Q: The target is a cupin type-2 domain-containing protein from Alphaproteobacteria.

Target sequence: MHVTRFADAKPYDARRHHAMVGLQLQGGAESATEAFTCGLSHFLPGGGAEMSASAAEKLYIVVSGEVTVLTEAGTVTLGPLDSCHLAPGEARAIENRSNAVASMLVVLSKTRG

Starting nanobody, numbered sequentially along the chain: EVQLVESGGRLVRTGGSLRLSCAASGSKFIPLIRGWFRQAPGKEREVVALIYSDGGRRWHADFVKGRFTISRDNAKNTVYLQMNSLKPEDTAVYYCAAFYVGVRRLYWGQGTQVTVSS

Co-folded model of the target and the binder:
């Protein structure tokens, strides 16, 4: 068992993101996870991620505020405790269109399909 | 209580340069992100440039890349925005912002007016 206290969570860099800070909760340098990593992303107003794809399977779970997710299948705005799944290779963009900070858990697979 | 005070906004001509400053006080916590937003009349506030406390990483919006540079002086608890090659489209109120992770709160200054004349 590995415990990460929120007060000790370390920031990480995310390419193609703007006005966002991610905190590593599990995986990466924090813990030796096998299947996935988990981070907490804080998106400032107007923050987000560029449209892009990766091999990772993803789960997004909003903790507070609102996050808008754009894919070829459509656009959805998620509020607290809403979640979505993104398939490996599915392109998406992320936007915080609100005037408040939005916080979202991001679970990424470590295994390529 | 965190307070952010901007200074340096003024009238400048197209092609001119200007440096904005933002001094922070009132918290023992280290902000994770500091930076600049702007709001033109009738438009939404938009992010211009950010500097992260972690290693001093910088981010600039595409519409200011190559023209604006964010920097900091940690001894003075101050962040700067160097604005070069100014255009009339850069006319806005510029706001300093700081995000503190421990309290999950984004703080704002009161703004400084930048006006770029033709």
């Amino acid at each position: 068992m590995h415990v990460t206290r929120f007060a000790d969570a370390k920031p990480y860099d995310a390419r193609r993101h703007h006005a966002m800070v991610g905190l590593q909760l599990q995986g990466g340098a924090e813990s030796a996870t096998e299947a996935f990593t988990c981070g907490l992303s804080h998106f400032l107003p107007g923050g987000g991620a560029e449209m892009s794809a990766s091999a990772a399977e993803k789960l997004y779970i909003v903790v507070s505020g609102e996050v808008t997710v754009l894919t070829e299948a459509g656009t959805v705005t998620l509020g607290p405790l809403d979640s979505c799944h993104l398939a490996p290779g599915e392109a998406r963009a992320i936007e915080n269109r609100s005037n408040a900070v939005a916080s979202m858990l991001v679970v990424l697979s470590k295994t390529r399909g | 209580e965190v307070q952010l005070v901007e200074s340096g906004g003024r009238l400048v001509r197209t092609g001119g340069s200007l440096r904005l400053s933002c001094a922070a006080s009132g918290s023992k916590f280290i902000p994770l992100i500091r930076g600049w937003f702007r709001q033109a009349p009738g438009k939404e506030r938009e992010v211009v440039a950010l500097i992260y406390s972690d290693g001093g990483r910088r981010w600039h919006a595409d519409f200011v890349k190559g023209r604006f540079t964010i920097s900091r002086d940690n001894a003075k608890n101050t962040v700067y925005l160097q604005m070069n090659s100014l255009k009339p489209e850069d006319t806005a109120v510029y706001y300093c912002a700081a995000f503190y992770v421990g309290v999950r709160r984004l703080y704002w200054g009161q703004g400084t007016q930048v006006t770029v004349s033709s």

A: The structures are computed, so every effect on binding is a prediction rather than a measurement.

Q: What does R104N do in the binder's CDR3?

A: It leaves the modelled interaction about as strong as before, so the starting design remains the parent. The arginine lies against target H42 and hydrogen-bonds to target S64 and S103. The shorter asparagine gives up those contacts and forms a hydrogen bond to H42, which may offset the loss.

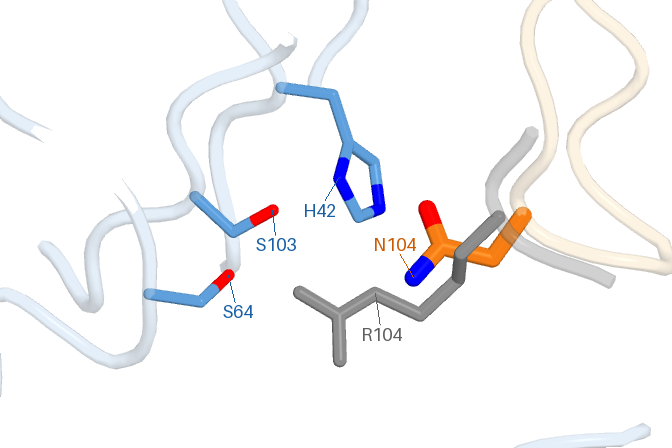
R104N is shown with the old side chain in gray, the new one in orange, and target H42, S64 and S103 in blue. Only one of the repeated predictions is pictured each time, with dashes for its possible hydrogen bonds; the text goes by what most predictions agree on, which may be fewer bonds.

Q: What about L106I, in the same loop?

A: The modelled interaction gets much weaker, and leucine stays. It rests on a hydrophobic patch formed by target L44, P45 and V101. With isoleucine, the binder cannot be placed reliably, so there are no new contacts to compare. The two side chains are equal in size, which suggests that branching closer to the backbone spoils the fit.

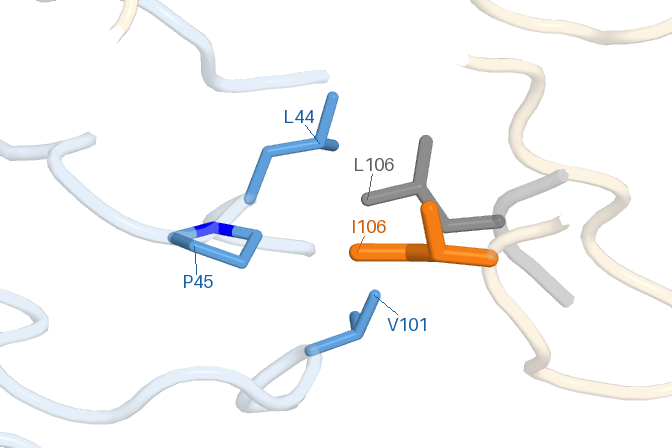
L106I is shown beside target L44, P45 and V101.

Q: How does I33V in CDR1 fare?

A: Predicted strength is essentially unchanged, and the parent keeps isoleucine. Both side chains touch target V21 and L44, so the extra carbon of isoleucine appears to add little to this nonpolar contact.

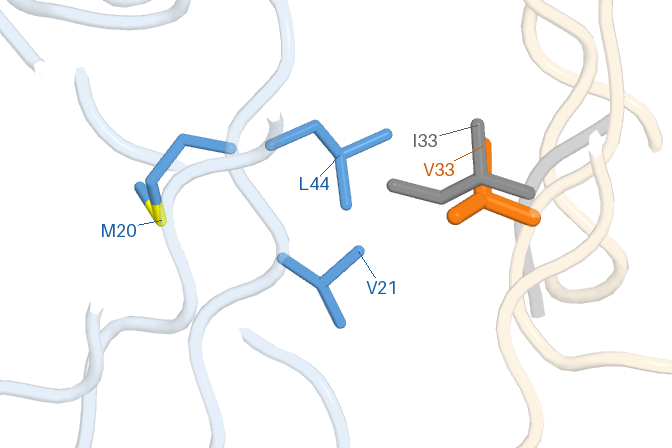
I33V appears with target M20, V21 and L44.

Q: What happens with R57S in CDR2?

A: This design has a far weaker modelled interaction and is set aside. The parent's arginine forms a salt bridge with target D13, whereas the serine design has no dependable binding arrangement. Serine is short and neutral, so losing the charge pair is a likely cause.

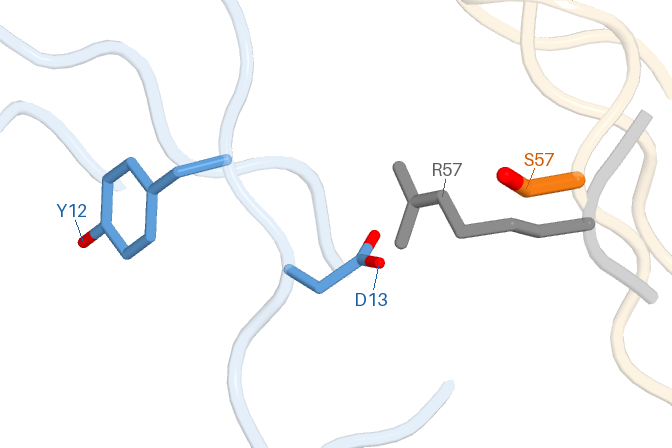
R57S is drawn near target Y12 and D13.

Q: And R57Y?

A: The modelled interaction again weakens sharply, so arginine is retained. How this design would sit on the target is uncertain. Tyrosine offers bulk and a hydroxyl but no positive charge for target D13. Together with the serine result, that suggests the position depends on charge more than size.

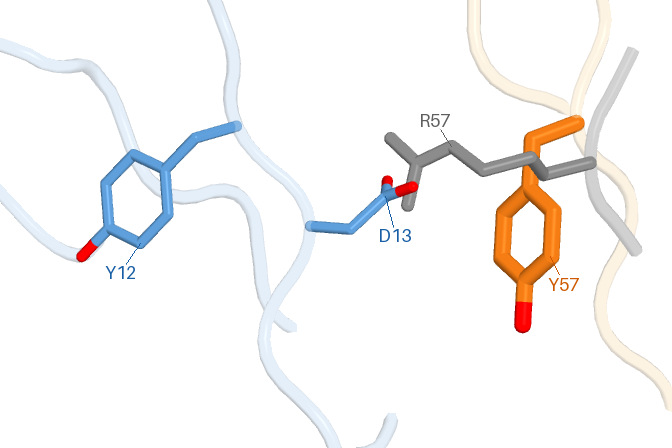
R57Y is drawn with target Y12 and D13.

Q: What comes of G102Y in CDR3?

A: The modelled interaction becomes much stronger, and this design is the new parent. Glycine has no lasting contact with the target. Tyrosine settles against target A7 and L23 and hydrogen-bonds to the backbone of target A9. Elsewhere, binder I33 gains contact with target M20, and binder V101 with target H42. The ring probably covers nonpolar surface that was unused, while the hydrogen bond helps hold it in place.

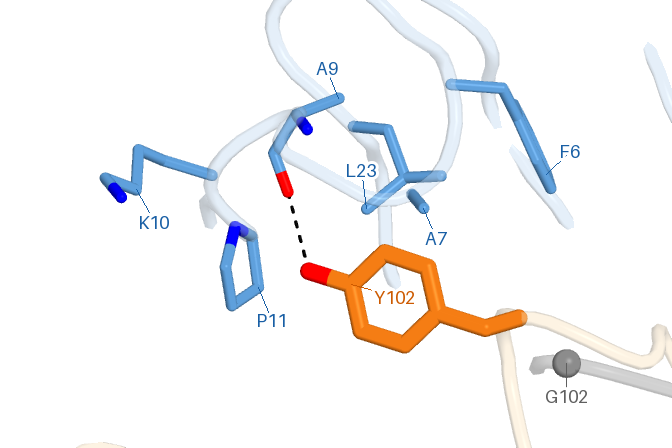
G102Y is shown among target F6, A7, A9, K10, P11 and L23.

Q: On that parent, what does F99Y do?

A: It strengthens the modelled interaction and is carried forward with G102Y. Phenylalanine at this CDR3 position nestles among target V21, H42, L44 and V101. Tyrosine keeps those contacts and adds a hydrogen bond to H42, while binder I33 trades target M20 for A19. The gain plausibly comes from giving the hydroxyl a polar partner without sacrificing the ring's packing.

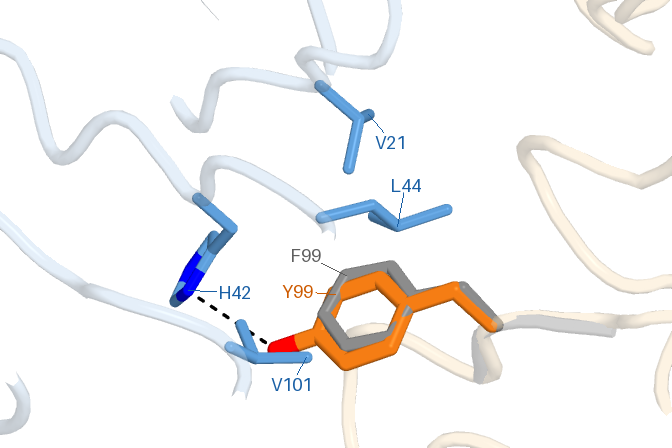
F99Y appears among target V21, H42, L44 and V101.

Q: How does Y102L compare?

A: The modelled interaction is far weaker, so tyrosine stays. In the current parent, Y102 touches target F6, A7 and L23 and bonds to the backbone of A9. Leucine keeps only F6 and A7. Binder D54 gains contact with target P11, but binder Y52 loses a hydrogen bond to the target A19 backbone, and binder V101 parts from target V21. Hydrophobic character alone seems insufficient here.

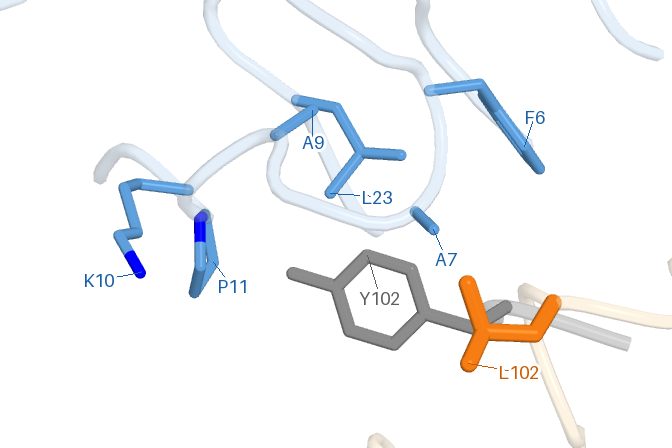
Y102L is shown with target F6, A7, A9 and L23.

Q: What about Y102M?

A: Methionine also makes the modelled interaction much weaker and is not kept. Of the tyrosine's target partners, it retains just A7. Binder L32 also loses target P11, and binder V101 loses target V21. A flexible chain apparently cannot replace a broad, rigid ring and its hydrogen bond.

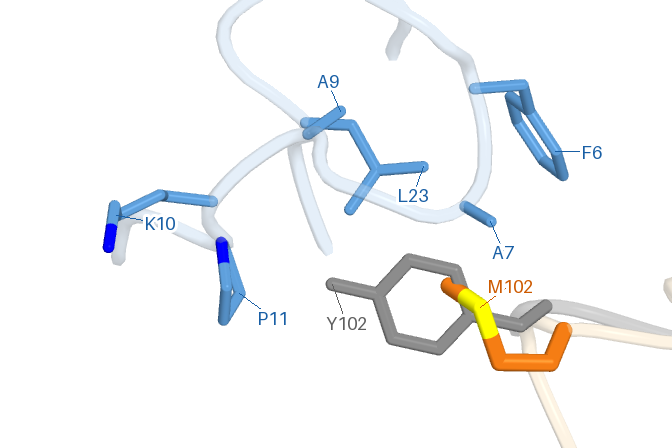
Y102M is pictured near target F6, A7, A9, P11 and L23.

Q: And Y102R?

A: With arginine the modelled interaction gets weaker, and the parent stands. The side chain only grazes target F6 and A7, without the L23 contact or the bond to A9. Its charge is probably a poor match for this largely nonpolar patch. The contacts do not explain why it costs less than leucine or methionine.

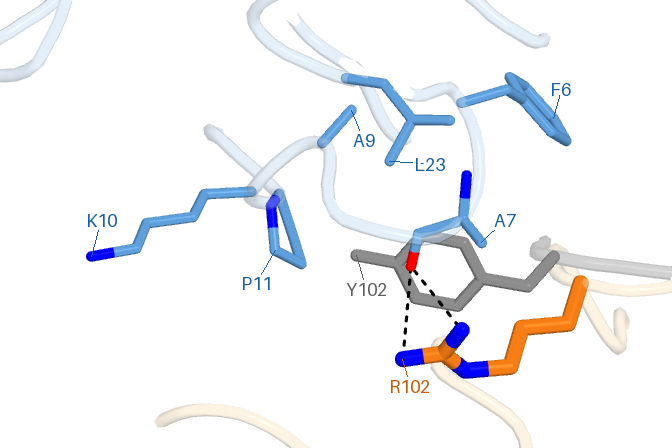
Y102R appears beside target F6, A7, A9 and L23.

Q: What is the effect of L50Y in CDR2?

A: The result is a weaker modelled interaction, so leucine remains. Leucine touches target A19. Tyrosine keeps that contact, reaches target L44 and hydrogen-bonds to the backbone of target P45, while binder V47 meets target G46. These added contacts do not account for the decline, though crowding or the cost of burying a hydroxyl could contribute.

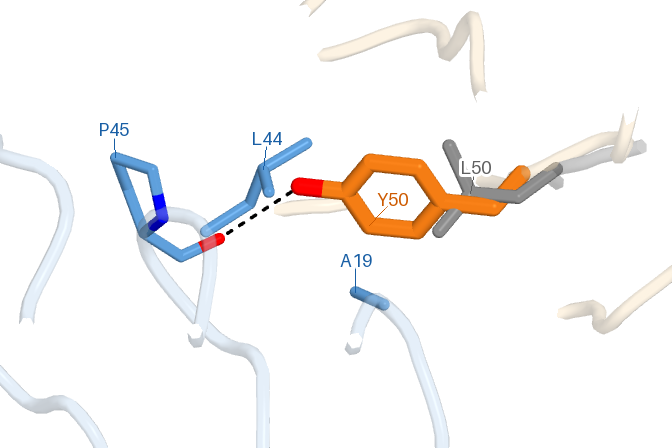
L50Y is shown with target A19, L44 and P45.

Q: Back in CDR3, what does R104L do?

A: The modelled interaction holds about steady, and the parent is unchanged. Here the arginine leans on target F6, and leucine does the same. Given the earlier asparagine result, a positive charge seems unnecessary at this position.

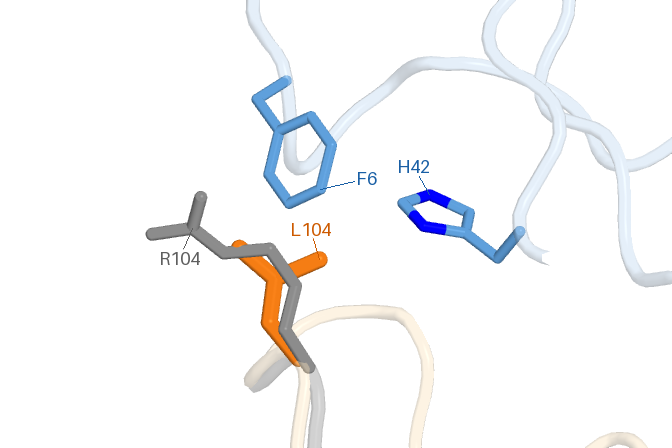
R104L is drawn beside target F6 and H42.

Q: How does L50F turn out?

A: It makes no appreciable difference to the modelled interaction and is not adopted. Phenylalanine adds target H18 to the leucine's A19 contact, while binder Y52 switches its hydrogen bond from the A19 backbone to target D13. A ring therefore seems tolerable, hinting that tyrosine's difficulty at position 50 involves its hydroxyl.

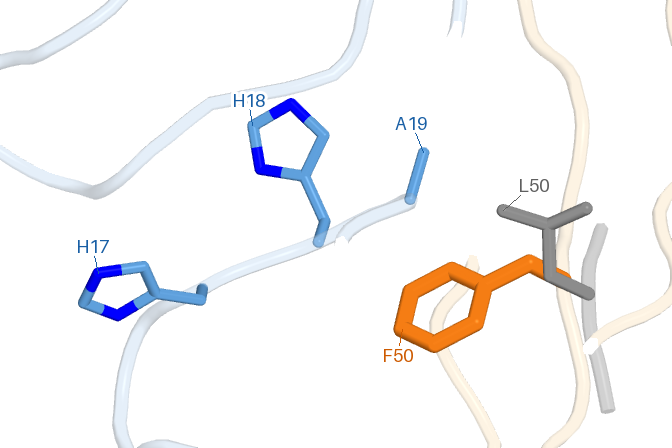
L50F appears with target H17, H18 and A19.

Q: What about Y52N, also in CDR2?

A: The modelled interaction weakens, and the parent keeps tyrosine. Asparagine hydrogen-bonds to target D13 in place of the target A19 backbone. Binder I33 and V47 pick up target M20 and G46 respectively, but binder Y99 loses its hydrogen bond to target H42. Since L50F produces a similar switch to D13 at no evident cost, the missing ring or the lost Y99 bond is the likelier cause.

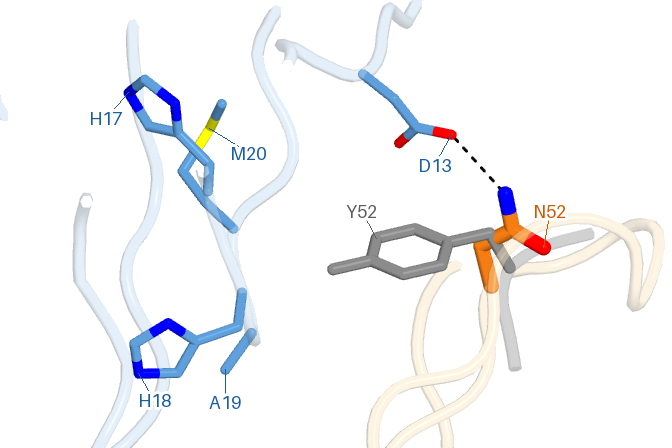
Y52N is shown near target D13, H17, H18, A19 and M20.

Q: What happens with Y102E?

A: There is a large drop in the strength of the modelled interaction, and the mutation is discarded. Glutamate makes no persistent contact where tyrosine engages target F6, A7, A9 and L23, and binder V101 loses target V21. A carboxylate presumably favors water over this nonpolar surface.

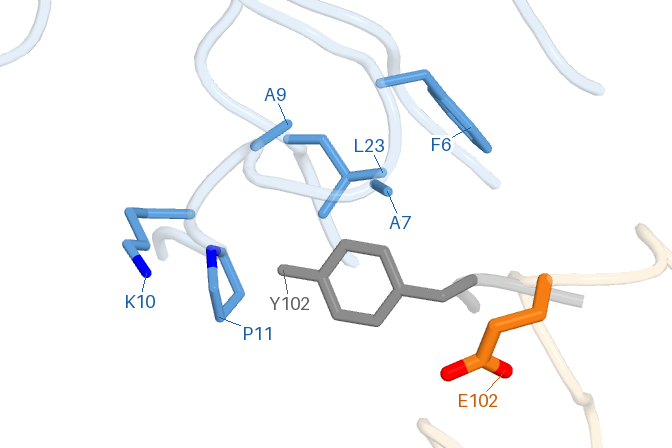
Y102E is pictured with target F6, A7, A9 and L23.

Q: And Y99T?

A: Threonine leaves the modelled interaction far weaker, so Y99 stays. No trustworthy placement emerges for this design. Threonine has a hydroxyl too, but it is probably too short to fill the space among target V21, L44 and V101 while reaching target H42 as tyrosine does.

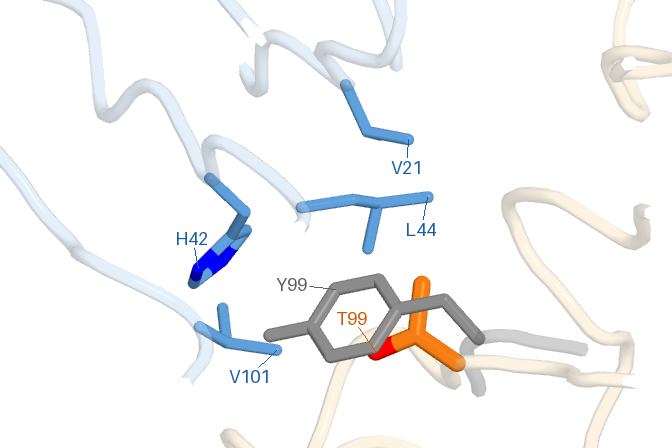
Y99T is drawn among target V21, H42, L44 and V101.

Q: How does Y99H do?

A: Here too the modelled interaction is much weaker, and the parent is kept. The binder's position is too uncertain to say what becomes of the tyrosine's packing or its bond to target H42. Both phenylalanine and tyrosine fit this site, so histidine's ring may be too small or too polar.

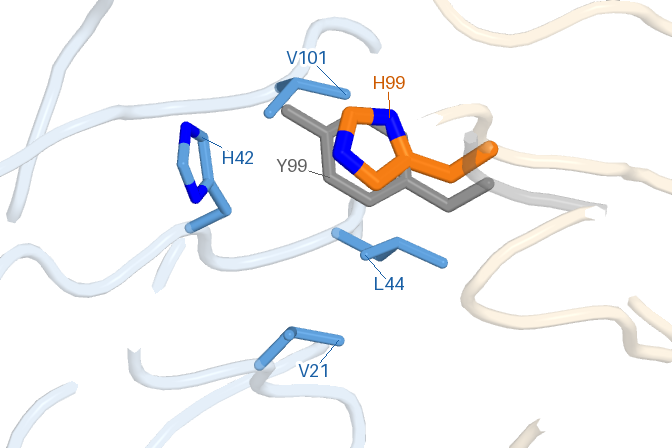
Y99H is shown with target V21, H42, L44 and V101.

Q: What does Y102S do?

A: It greatly weakens the modelled interaction, and tyrosine is retained. Serine has no stable contact to replace those with target F6, A7, A9 and L23. Binder I33 also loses target A19, and binder V101 loses target V21. A hydroxyl seems of little use here without the ring's reach and surface.

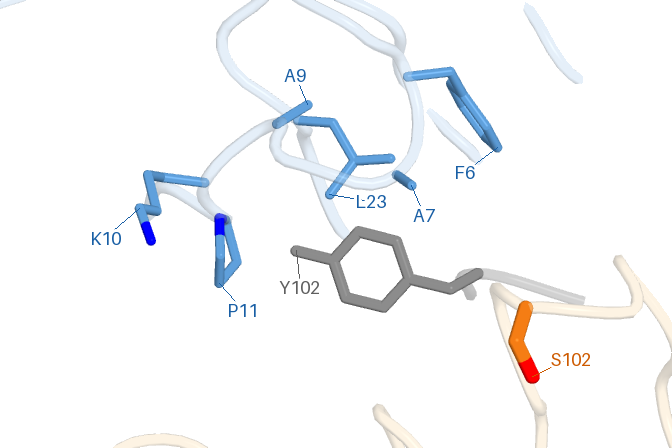
Y102S appears near target F6, A7, A9 and L23.

Q: Which design is best overall?

A: It is F99Y/G102Y, whose modelled interaction is much stronger than that of the starting nanobody. Its interface is predicted with moderate confidence.

Final sequence: EVQLVESGGRLVRTGGSLRLSCAASGSKFIPLIRGWFRQAPGKEREVVALIYSDGGRRWHADFVKGRFTISRDNAKNTVYLQMNSLKPEDTAVYYCAAYYVYVRRLYWGQGTQVTVSS

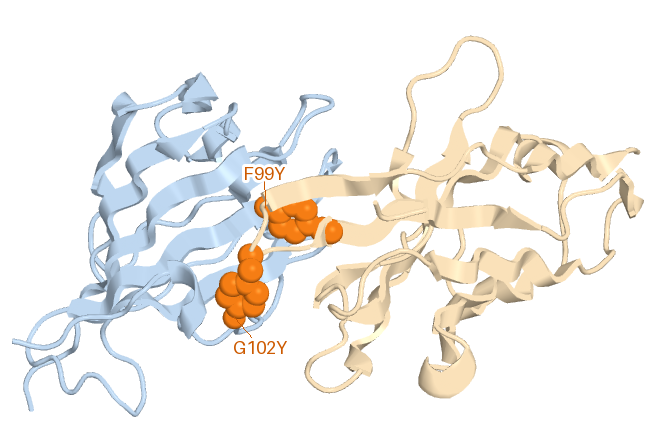
The whole final complex shows the target in pale blue and the binder in pale orange, with the F99Y/G102Y side chains as orange spheres.

Q: What does this target want from a binder?

A: The predictions favor tyrosines at binder positions 99 and 102, each combining ring packing with a hydrogen bond. Y99 sits among target V21, L44 and V101 and bonds to H42. Y102 covers target F6, A7 and L23 and bonds to the A9 backbone. They also favor a positively charged arginine at binder position 57 opposite target D13, leucine at 106 on the patch around target P45, and tyrosine over asparagine at 52.

Other binder positions look more forgiving: 33 accepts valine, 50 accepts phenylalanine, and 104 accepts asparagine or leucine, all without predicted gain. The changes to avoid are nonaromatic residues at 102, small or more polar ones at 99, loss of the charge at 57, isoleucine at 106, and tyrosine at 50, where extra contacts still come with weaker predicted binding.